Substitutions in an antibody Fv modelled against UPF0125 protein SOFFGTOCOR_0301

The target is UPF0125 protein SOFFGTOCOR_0301 from Enterobacterales, possibly one domain of it: MLYMFNIKIAYAIPEKQFLLTINTAEGSTVKEAIIASGILLLRNEINLNINKVGIYNRLAKLTDILQDGDRVEIYRKLLFTPKDFFLKNLKKIKTMK

The starting Fv, with VH and VL each numbered sequentially: VH: EVQLVESGPSLVKPSQTLSLTCSVTGDSSTSSYLNWIRKFPGNKLEFMGYIYGSGIFYYKPSLKSRISITRDTSKNQYFLQLNSVTAEDTATYYCARKPDVLSINDPLIVYWGQGTSVTVSS VL: DIQMTQTTSSLSASLGDGITISCRASQDIKNLLNWYQQKPDGTVKLLIYYASRLSSGVPSRFSGSGSGTDYSLTISNLEQEDIATYFCQQFVGNLWTFGGGTKLEIK

Structure prediction before any mutation:
């Protein structure tokens, strides 16, 4: 009966880090966990078609199946390409919104 | 139109398990939260928990050891079980449905059932 | 856990009056707040969602306002059908907590 996974949802911006917890059954997806956490209502800049996600510092797909104890990470929108990285180092640009 | 109807026994003896069903009609979407709420005789409302998606759930910590929320997606039915009831579990029980944030319907609108009264008494 | 406080447990008012019911959250809830009407027969109706948006079919004499930790429901031009208990409810993270309710009586 009990497929009680404890899942964490993390999202960090320069001024704040969000860490939310949900419980889920075996077979639930990364996407479902993000939705259930309520983070999308708290941070309307998050767009799952743009923001990359990961588990344990590795890129993941929204369709990936969760395992107990997974920490799903929503990465801020990628702000630069290799070219943009060069420009950032010249200007010491902080993370943009 | 979305309709929710709670059903189950109106009287349960102490130490038994309370079992309720929420039947949902007028909406075939499974992308919604199904929430259970109860109203005590003093008109205080208590959120008990929810089930969402493929089985993501939340149980209020004070109920966690006694509660189970499950569903049968083929029948669009949701179930509440509350074990080891006492007179303090006497309440009107409601189910309520909220679309998820990606729904084409307004995800902030909540639909409630009419409630079903349950008395726990010898 | 987010606590919701309605300091007024009951109100008496006359037909045609306006009233305001207050609700305070223990932390910023980012307007993730609903107001409900519970009639004497036990039925529950969503009045206001997202702090200030009027639910479909609800008369415009109902309005919601506020932000952060402080929110209000205003009912103008009271009618007999407004006899009910009014609850605020927050839903940050899809975890609900309710205020203690405010019972409205029409004298």
């Amino acid at each position: 009966m009990l497929y009680m996974f404890n899942i964490k949802i993390a999202y960090a911006i320069p001024e704040k880090q969000f860490l939310l917890t949900i419980n889920t059954a075996e077979g639930s997806t990364v996407k479902e966990a993000i939705i259930a956490s309520g983070i999308l209502l708290l941070r309307n800049e998050i767009n799952l078609n743009i923001n990359k996600v990961g588990i344990y510092n590795r890129l993941a797909k929204l369709t990936d199946i969760l395992q107990d104890g997974d920490r799903v990470e929503i990465y801020r929108k990628l702000l630069f390409t290799p070219k943009d990285f060069f420009l950032k180092n010249l200007k010491k640009i902080k993370t943009m919104k | 139109e979305v309709q929710l109807v709670e059903s189950g026994p109106s009287l349960v003896k102490p130490s038994q398990t309370l079992s309720l069903t929420c039947s949902v009609t007028g909406d075939s979407s499974t992308s919604s939260y199904l929430n259970w709420i109860r109203k005590f005789p003093g008109n205080k409302l208590e959120f008990m928990g929810y089930i969402y998606g493929s089985g993501i759930f939340y149980y209020k910590p004070s109920l966690k050891s006694r509660i189970s929320i499950t569903r049968d997606t083929s029948k669009n039915q949701y179930f509440l079980q509350l074990n080891s009831v006492t007179a303090e579990d006497t309440a009107t029980y409601y189910c309520a449905r909220k679309p998820d944030v990606l729904s084409i319907n307004d995800p902030l609108i909540v639909y409630w059932g009419q409630g079903t009264s349950v008395t726990v008494s010898s | 856990d987010i606590q919701m406080t309605q300091t007024t447990s009951s109100l008496s008012a006359s037909l045609g009056d306006g009233i305001t019911i207050s609700c305070r959250a223990s932390q910023d809830i980012k307007n993730l707040l609903n107001w409900y009407q519970q009639k004497p027969d036990g039925t529950v109706k969503l009045l206001i969602y997202y702090a200030s948006r009027l639910s479909s079919g609800v008369p415009s004499r109902f309005s919601g306002s506020g932000s952060g930790t402080d929110y209000s429901l205003t009912i103008s031009n009271l009618e007999q059908e407004d006899i009910a208990t009014y609850f605020c409810q927050q839903f940050v993270g899809n975890l609900w907590t309710f205020g203690g309710g405010t019972k409205l009586e029409i004298k």

All structures and binding outcomes described here are computational predictions, and none has been measured.

Trial 1 combines VH Tyr52→Glu and VH Leu108→Ala, which according to the model likely diminish binding. In the starting design, VH Tyr52 lies against target Glu32, Ile35 and Ala36, and VH Leu108 against target Leu41. The variant cannot be docked reliably. Lost hydrophobic surface and repulsion from target Glu32 are plausible causes, but the two substitutions cannot be separated. The starting design remains the current lead.

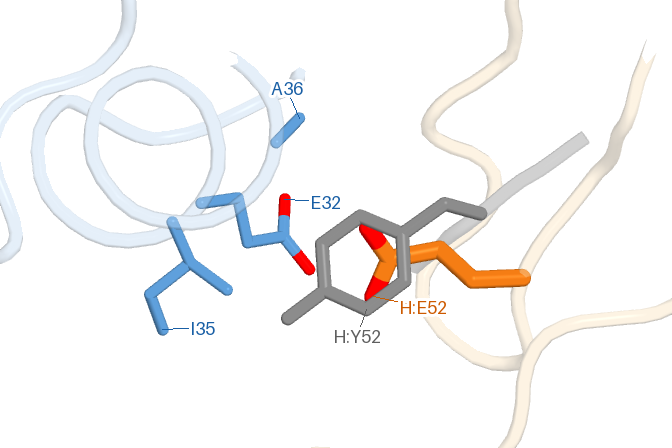
VH Tyr52→Glu overlaid on the earlier pose near target Glu32, Ile35 and Ala36, with the old side chain gray, the new one orange and target residues blue. In every panel, a dashed line is a polar contact in that particular model; only those that persist from model to model count as bonds in the text.

In trial 2, VH Ser54→Gly seems to hurt predicted binding. This CDR-H2 serine hydrogen-bonds to target Ser28 and Glu32, and the variant has no dependable placement on the target. Glycine removes the hydroxyl and may also loosen the loop. It is not retained.

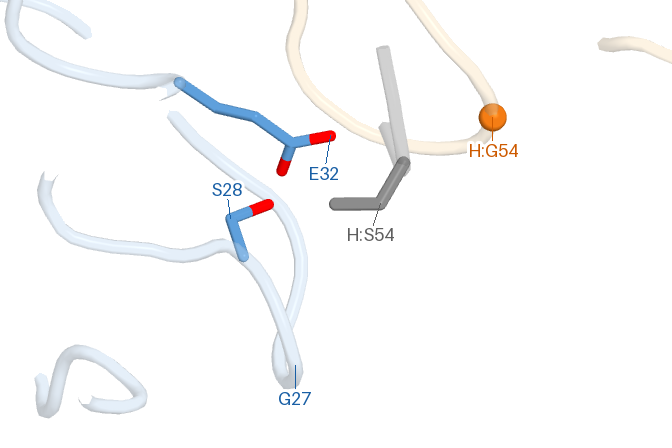
VH Ser54→Gly overlaid on the earlier pose near target Gly27, Ser28 and Glu32.

Trial 3, VH Ile109→Lys, is classified by the prediction as strongly affinity-enhancing. Neither side chain at this CDR-H3 position makes lasting contact with the target, and VL Asn94 loses its hydrogen bond to the backbone of target Ala36. The contacts do not explain the gain. The variant becomes the current lead.

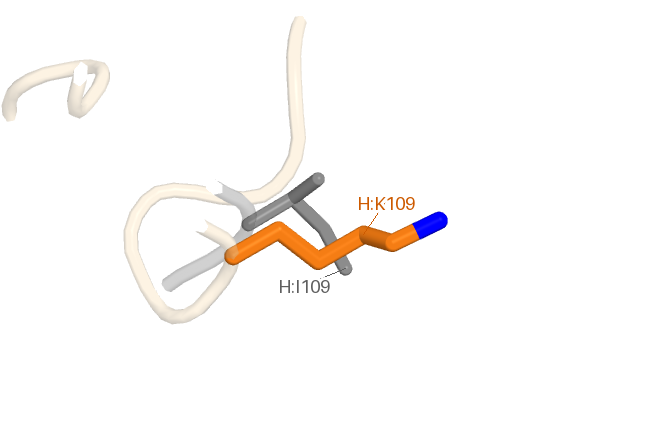
VH Ile109→Lys, with no target residue close enough to be drawn.

With VL Gly93→Leu in trial 4, computed binding is up relative to the current lead. The CDR-L3 glycine only grazes target Ala36, Ser37 and Gly38, whereas leucine rests against target Leu20, Gly38 and Leu42, probably covering hydrophobic surface that glycine leaves open. VH Tyr50 also gains a hydrogen bond to the backbone of target Ala36, and VH Ile56 reaches target Ala33. The substitution is carried forward.

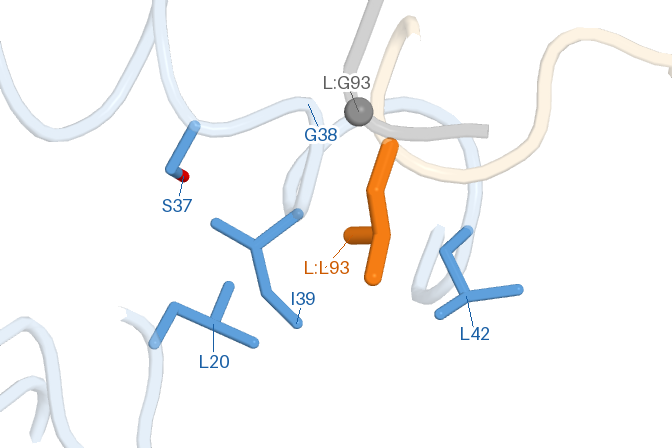
VL Gly93→Leu with target Leu20, Ser37, Gly38, Ile39 and Leu42.

Carrying VL Asn94→Phe in trial 5, the binder is predicted to bind far worse than the current lead. The asparagine has no persistent target contact at this stage, and the new ring meets target Gly38 and Leu41. However, VL Val92 and VL Leu93 leave target Leu42, and VH Tyr33 loses a hydrogen bond to the backbone of target Ala36. The ring appears to make room for itself at its neighbours' expense, and it is dropped.

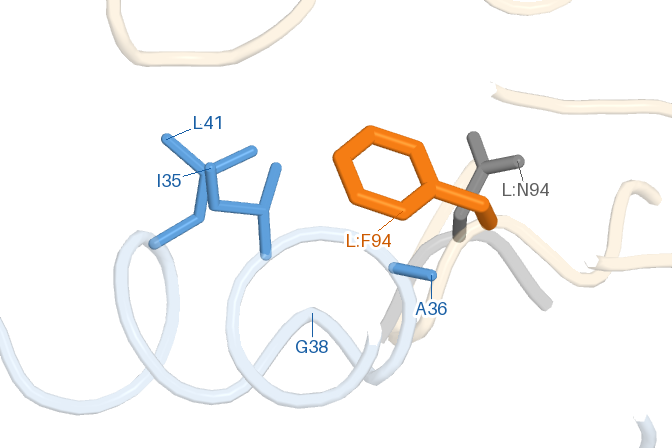
VL Asn94→Phe with target Ile35, Ala36, Gly38 and Leu41.

Predicted affinity after VL Leu93→Ile, in trial 6, is sharply reduced. Isoleucine contacts target Ser37 and Gly38 but misses target Leu20 and Leu42. The contacts that VH Tyr50 and VH Ile56 gained in trial 4 disappear, as does that of VL Val92 with target Leu42. Because the side chains are isomers, shape is the likely cause, with branching next to the backbone fitting this site poorly. Leucine stays.

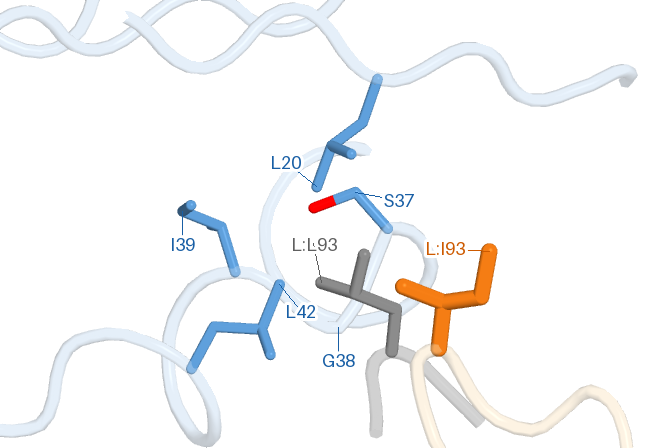
VL Leu93→Ile with target Leu20, Ser37, Gly38, Ile39 and Leu42.

Trial 7 makes the substitution VH Ile56→Leu, which the model suggests has little effect on binding. Both side chains nestle among target Ile22, Thr24, Ser28, Glu32, Ala33 and Ala36. This site, where strand meets helix, apparently accepts either branching pattern. The current lead keeps isoleucine.

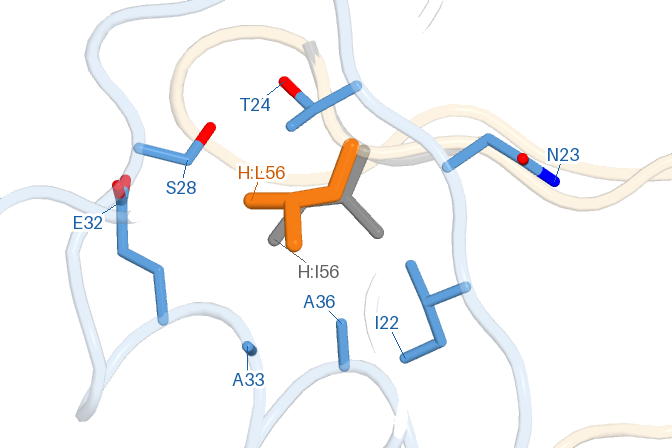
VH Ile56→Leu with target Ile22, Thr24, Ser28, Glu32, Ala33 and Ala36.

In trial 8, VH Ile56→Ser with VH Leu108→Lys seems to hurt predicted binding badly. Serine merely skims the site that isoleucine fills, and lysine only brushes target Leu41. Nearby, VH Gly55 loses its backbone hydrogen bond with target Ala25, and VH Phe57 leaves target Thr24. Both substitutions replace a hydrophobic contact with a polar group, so either could be responsible. Neither is kept.

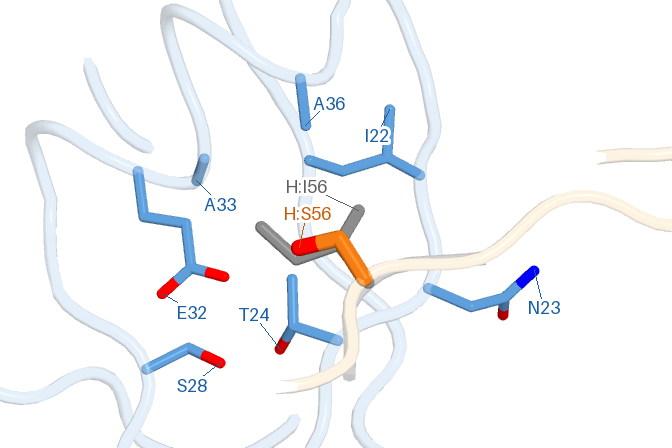
VH Ile56→Ser with target Ile22, Thr24, Ser28, Glu32, Ala33 and Ala36.

Trial 9, VL Leu32→Arg, is computed to be strongly affinity-reducing. The CDR-L1 leucine sits against target Leu42, and with arginine no credible complex is obtained. A long, charged side chain probably suits the target's helical run of Leu40, Leu41 and Leu42 poorly. The current lead is unchanged.

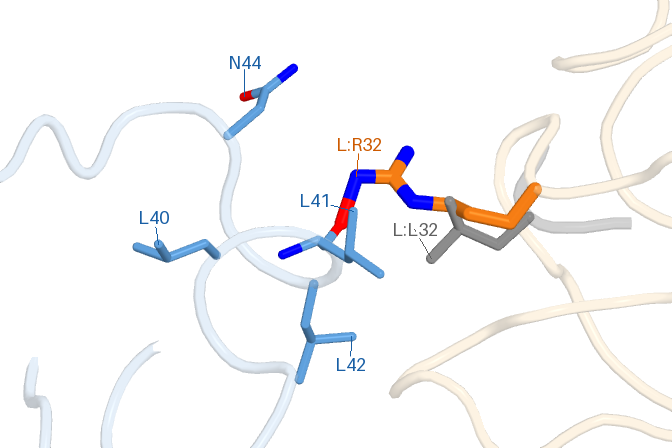
VL Leu32→Arg near target Leu40, Leu41, Leu42 and Asn44.

With VH Tyr52→Trp in trial 10, modelled binding is about level with the current lead. Tryptophan covers the same target residues, Glu32, Ile35 and Ala36. VH Ser54 loses its hydrogen bonds to target Ser28 and Glu32, while VL Phe91 gains contact with target Leu41. These shifts may offset each other, and they suggest that the bonds alone do not account for the cost of glycine in trial 2. Tyrosine is retained.

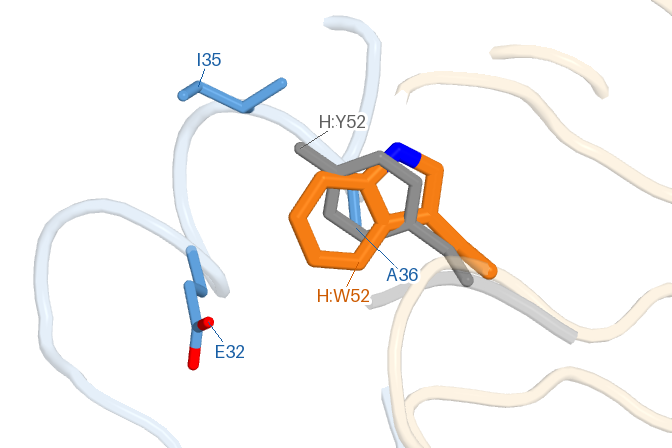
VH Tyr52→Trp with target Glu32, Ile35 and Ala36.

Carrying VH Tyr33→Phe in trial 11, the binder is expected to bind better than the current lead. The CDR-H1 tyrosine hydrogen-bonds to the backbone of target Ile35 and Ala36, whereas phenylalanine simply lies against them. VL Asn94 now bonds to those same backbone positions, although VL Val92 and VL Leu93 lose contact with target Leu42. Removing the hydroxyl may let the asparagine serve this end of the helix more favorably. The variant becomes the current lead.

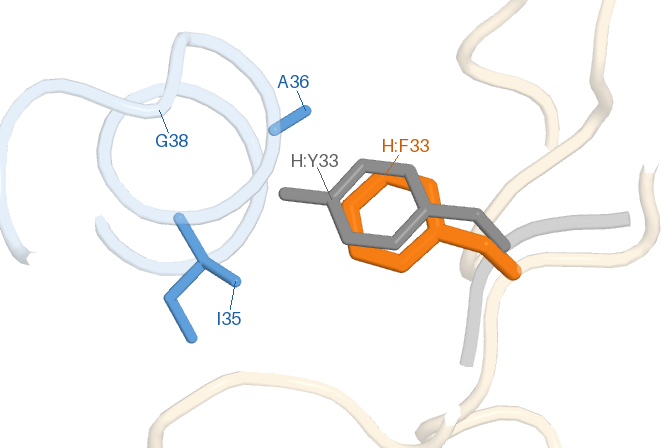
VH Tyr33→Phe with target Ile35, Ala36 and Gly38.

Predicted affinity after VH Gly55→Ser and VL Tyr50→Met, in trial 12, is improved. Serine keeps glycine's backbone hydrogen bond with target Ala25 and adds bonds to target Thr24 and Ser28 and to the backbone of target Ala25 and Glu26. VH Ser54 gives up target Ser28, and VL Leu93 gives up target Gly38. Neither residue at VL position 50 engages the target steadily. The serine's network is the more visible explanation, but neither substitution is tested alone. Both are carried forward.

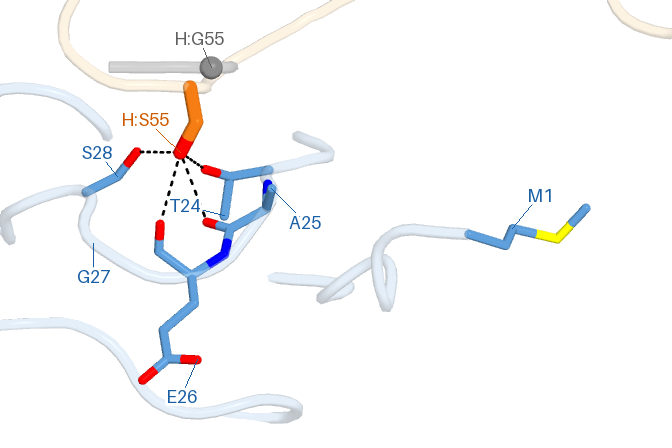
VH Gly55→Ser with target Thr24, Ala25, Glu26, Gly27 and Ser28.

Trial 13 pairs VH Phe57→Val with VL Leu93→Pro, and from what the model says they likely diminish binding. Valine preserves the backbone hydrogen bond with target Asn23 but not the ring's packing against target Met4, Asn23 and Thr24. In the current lead VL Leu93 again touches target Leu42 as well as Leu20, whereas proline touches target Gly38 and Leu42. VH Ser55 also loses part of its network. Either shortened side chain could explain the decline, and neither is adopted.

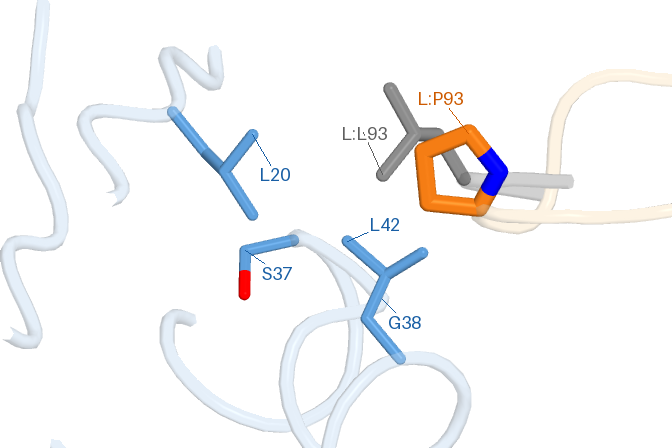
VL Leu93→Pro with target Leu20, Ser37, Gly38 and Leu42.

In trial 14, VL Leu93→Phe seems to do little to predicted binding. The ring maintains contact with target Leu20 and Leu42, and VL Lys30 gains contact with the latter. Reaching both target leucines appears to matter more than added bulk. The current lead stands.

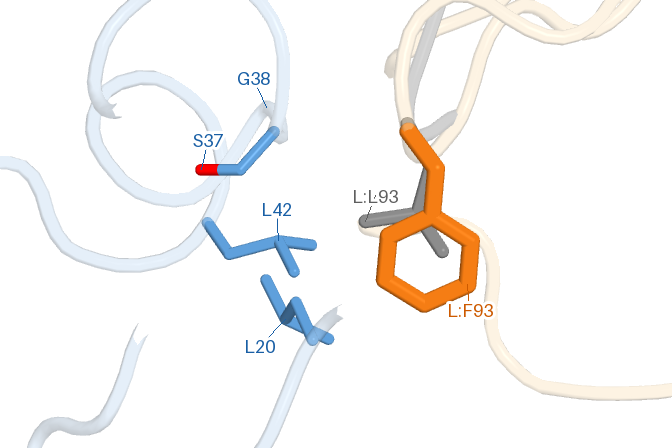
VL Leu93→Phe with target Leu20, Ser37, Gly38 and Leu42.

Trial 15, VH Tyr52→Ala with VH Ser54→Asp, is predicted to be strongly affinity-reducing. The model finds no convincing bound arrangement. Alanine removes the ring that covers the target helix, and aspartate places a negative charge where serine hydrogen-bonds to target Glu32. Both are plausible liabilities, their shares are unknown, and both are discarded.

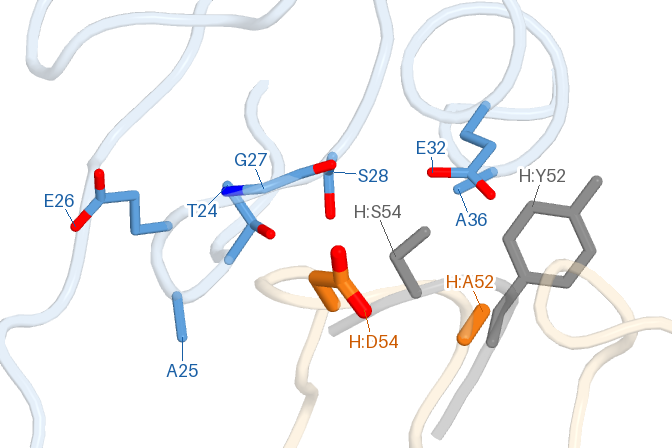
VH Tyr52→Ala and VH Ser54→Asp overlaid on the earlier pose near target Thr24, Ser28, Glu32 and Ala36.

With VH Phe33→Tyr and VL Asn94→Leu in trial 16, computed binding is far down against the current lead. Leucine touches target Gly38 but cannot reproduce the asparagine's hydrogen bonds to the backbone of target Ile35 and Ala36. VH Tyr33 and VH Tyr50 take up those positions, yet VH Ser54 loses its bonds to target Glu32, and VL Lys30 approaches the like-charged target Arg43. The result agrees with trials 5 and 11, although it isolates neither substitution. Neither is kept.

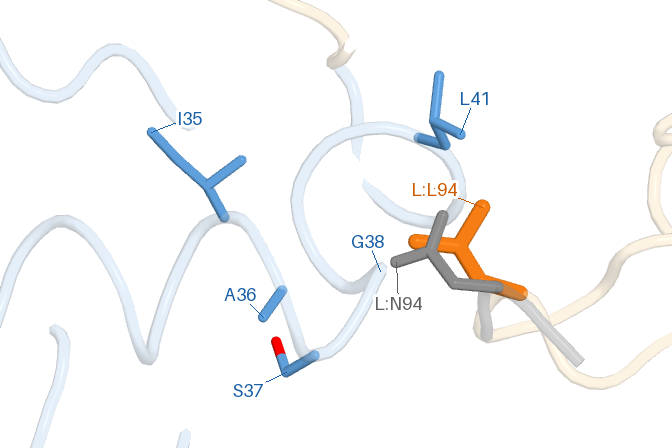
VL Asn94→Leu with target Ile35, Ala36, Ser37, Gly38 and Leu41.

Carrying VH Ser55→Gln in trial 17, the binder is predicted to bind much worse than the current lead. Glutamine still touches target Ala25 but forms none of the serine's hydrogen bonds. VH Ser54 loses target Glu32 and VH Tyr52 loses target Ala36, and new contacts from VH Phe33 and VH Phe57 do not compensate. Glutamine is probably too long to let CDR-H2 sit close to the target loop. Serine stays.

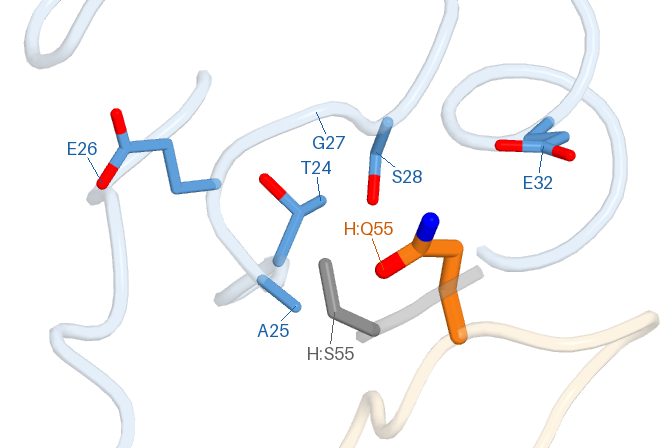
VH Ser55→Gln with target Thr24, Ala25, Glu26, Ser28 and Glu32.

Predicted affinity after VL Leu93→Tyr, in trial 18, is essentially unchanged. Like phenylalanine, tyrosine spans target Leu20 and Leu42, and VL Lys30 again picks up target Leu42. The hydroxyl brings no evident benefit, and leucine is retained.

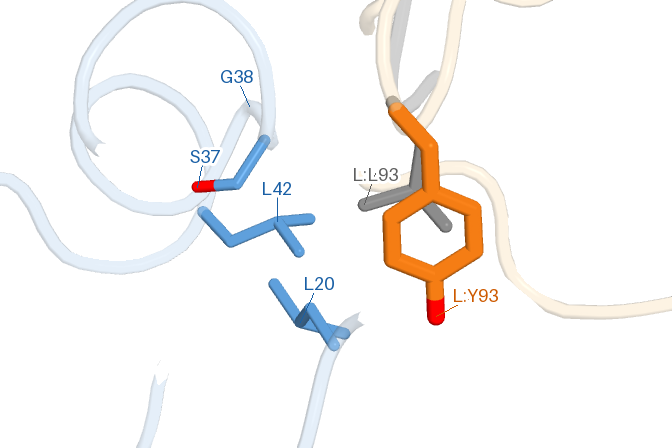
VL Leu93→Tyr with target Leu20, Ser37, Gly38 and Leu42.

The best design overall is that of trial 12, which has a confidently modelled interface and is predicted to bind far better than the starting Fv. It carries VH Tyr33→Phe, VH Gly55→Ser, VH Ile109→Lys, VL Tyr50→Met and VL Gly93→Leu.

Its sequence is: VH: EVQLVESGPSLVKPSQTLSLTCSVTGDSSTSSFLNWIRKFPGNKLEFMGYIYGSSIFYYKPSLKSRISITRDTSKNQYFLQLNSVTAEDTATYYCARKPDVLSINDPLKVYWGQGTSVTVSS VL: DIQMTQTTSSLSASLGDGITISCRASQDIKNLLNWYQQKPDGTVKLLIYMASRLSSGVPSRFSGSGSGTDYSLTISNLEQEDIATYFCQQFVLNLWTFGGGTKLEIK

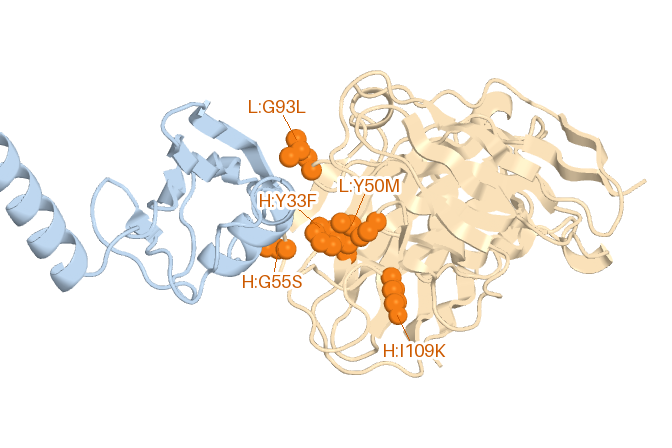
The final complex, with the target pale blue, the binder pale orange and side chains that differ from the start as orange spheres.

The predictions favor a binder whose CDR-H2 fits closely against the target's strand, loop and helix from Ile22 to Ala36. This means an aromatic ring at VH position 52, small serines at VH 54 and 55, and isoleucine or leucine at VH 56, with VH Phe57 covering the strand. At target Ile35 and Ala36, they favor phenylalanine at VH 33 together with a hydrogen-bonding asparagine at VL 94.

The target's leucine-rich surface is best met in these models by hydrophobic side chains. Leucine, phenylalanine or tyrosine at VL 93 bridges target Leu20 and Leu42, while VL Leu32, VL Phe91, VH Val101 and VH Leu108 gather around target Leu41. Lysine at VH 109 is also favored, for reasons the contacts do not reveal.

The predictions argue against glycine at VH 54, glutamine at VH 55, arginine at VL 32, isoleucine at VL 93 and bulky hydrophobic residues at VL 94. Acidic residues near target Glu32, and small or polar replacements at VH 52, 56, 57 and 108, also appear unfavorable, although that evidence comes only from paired substitutions.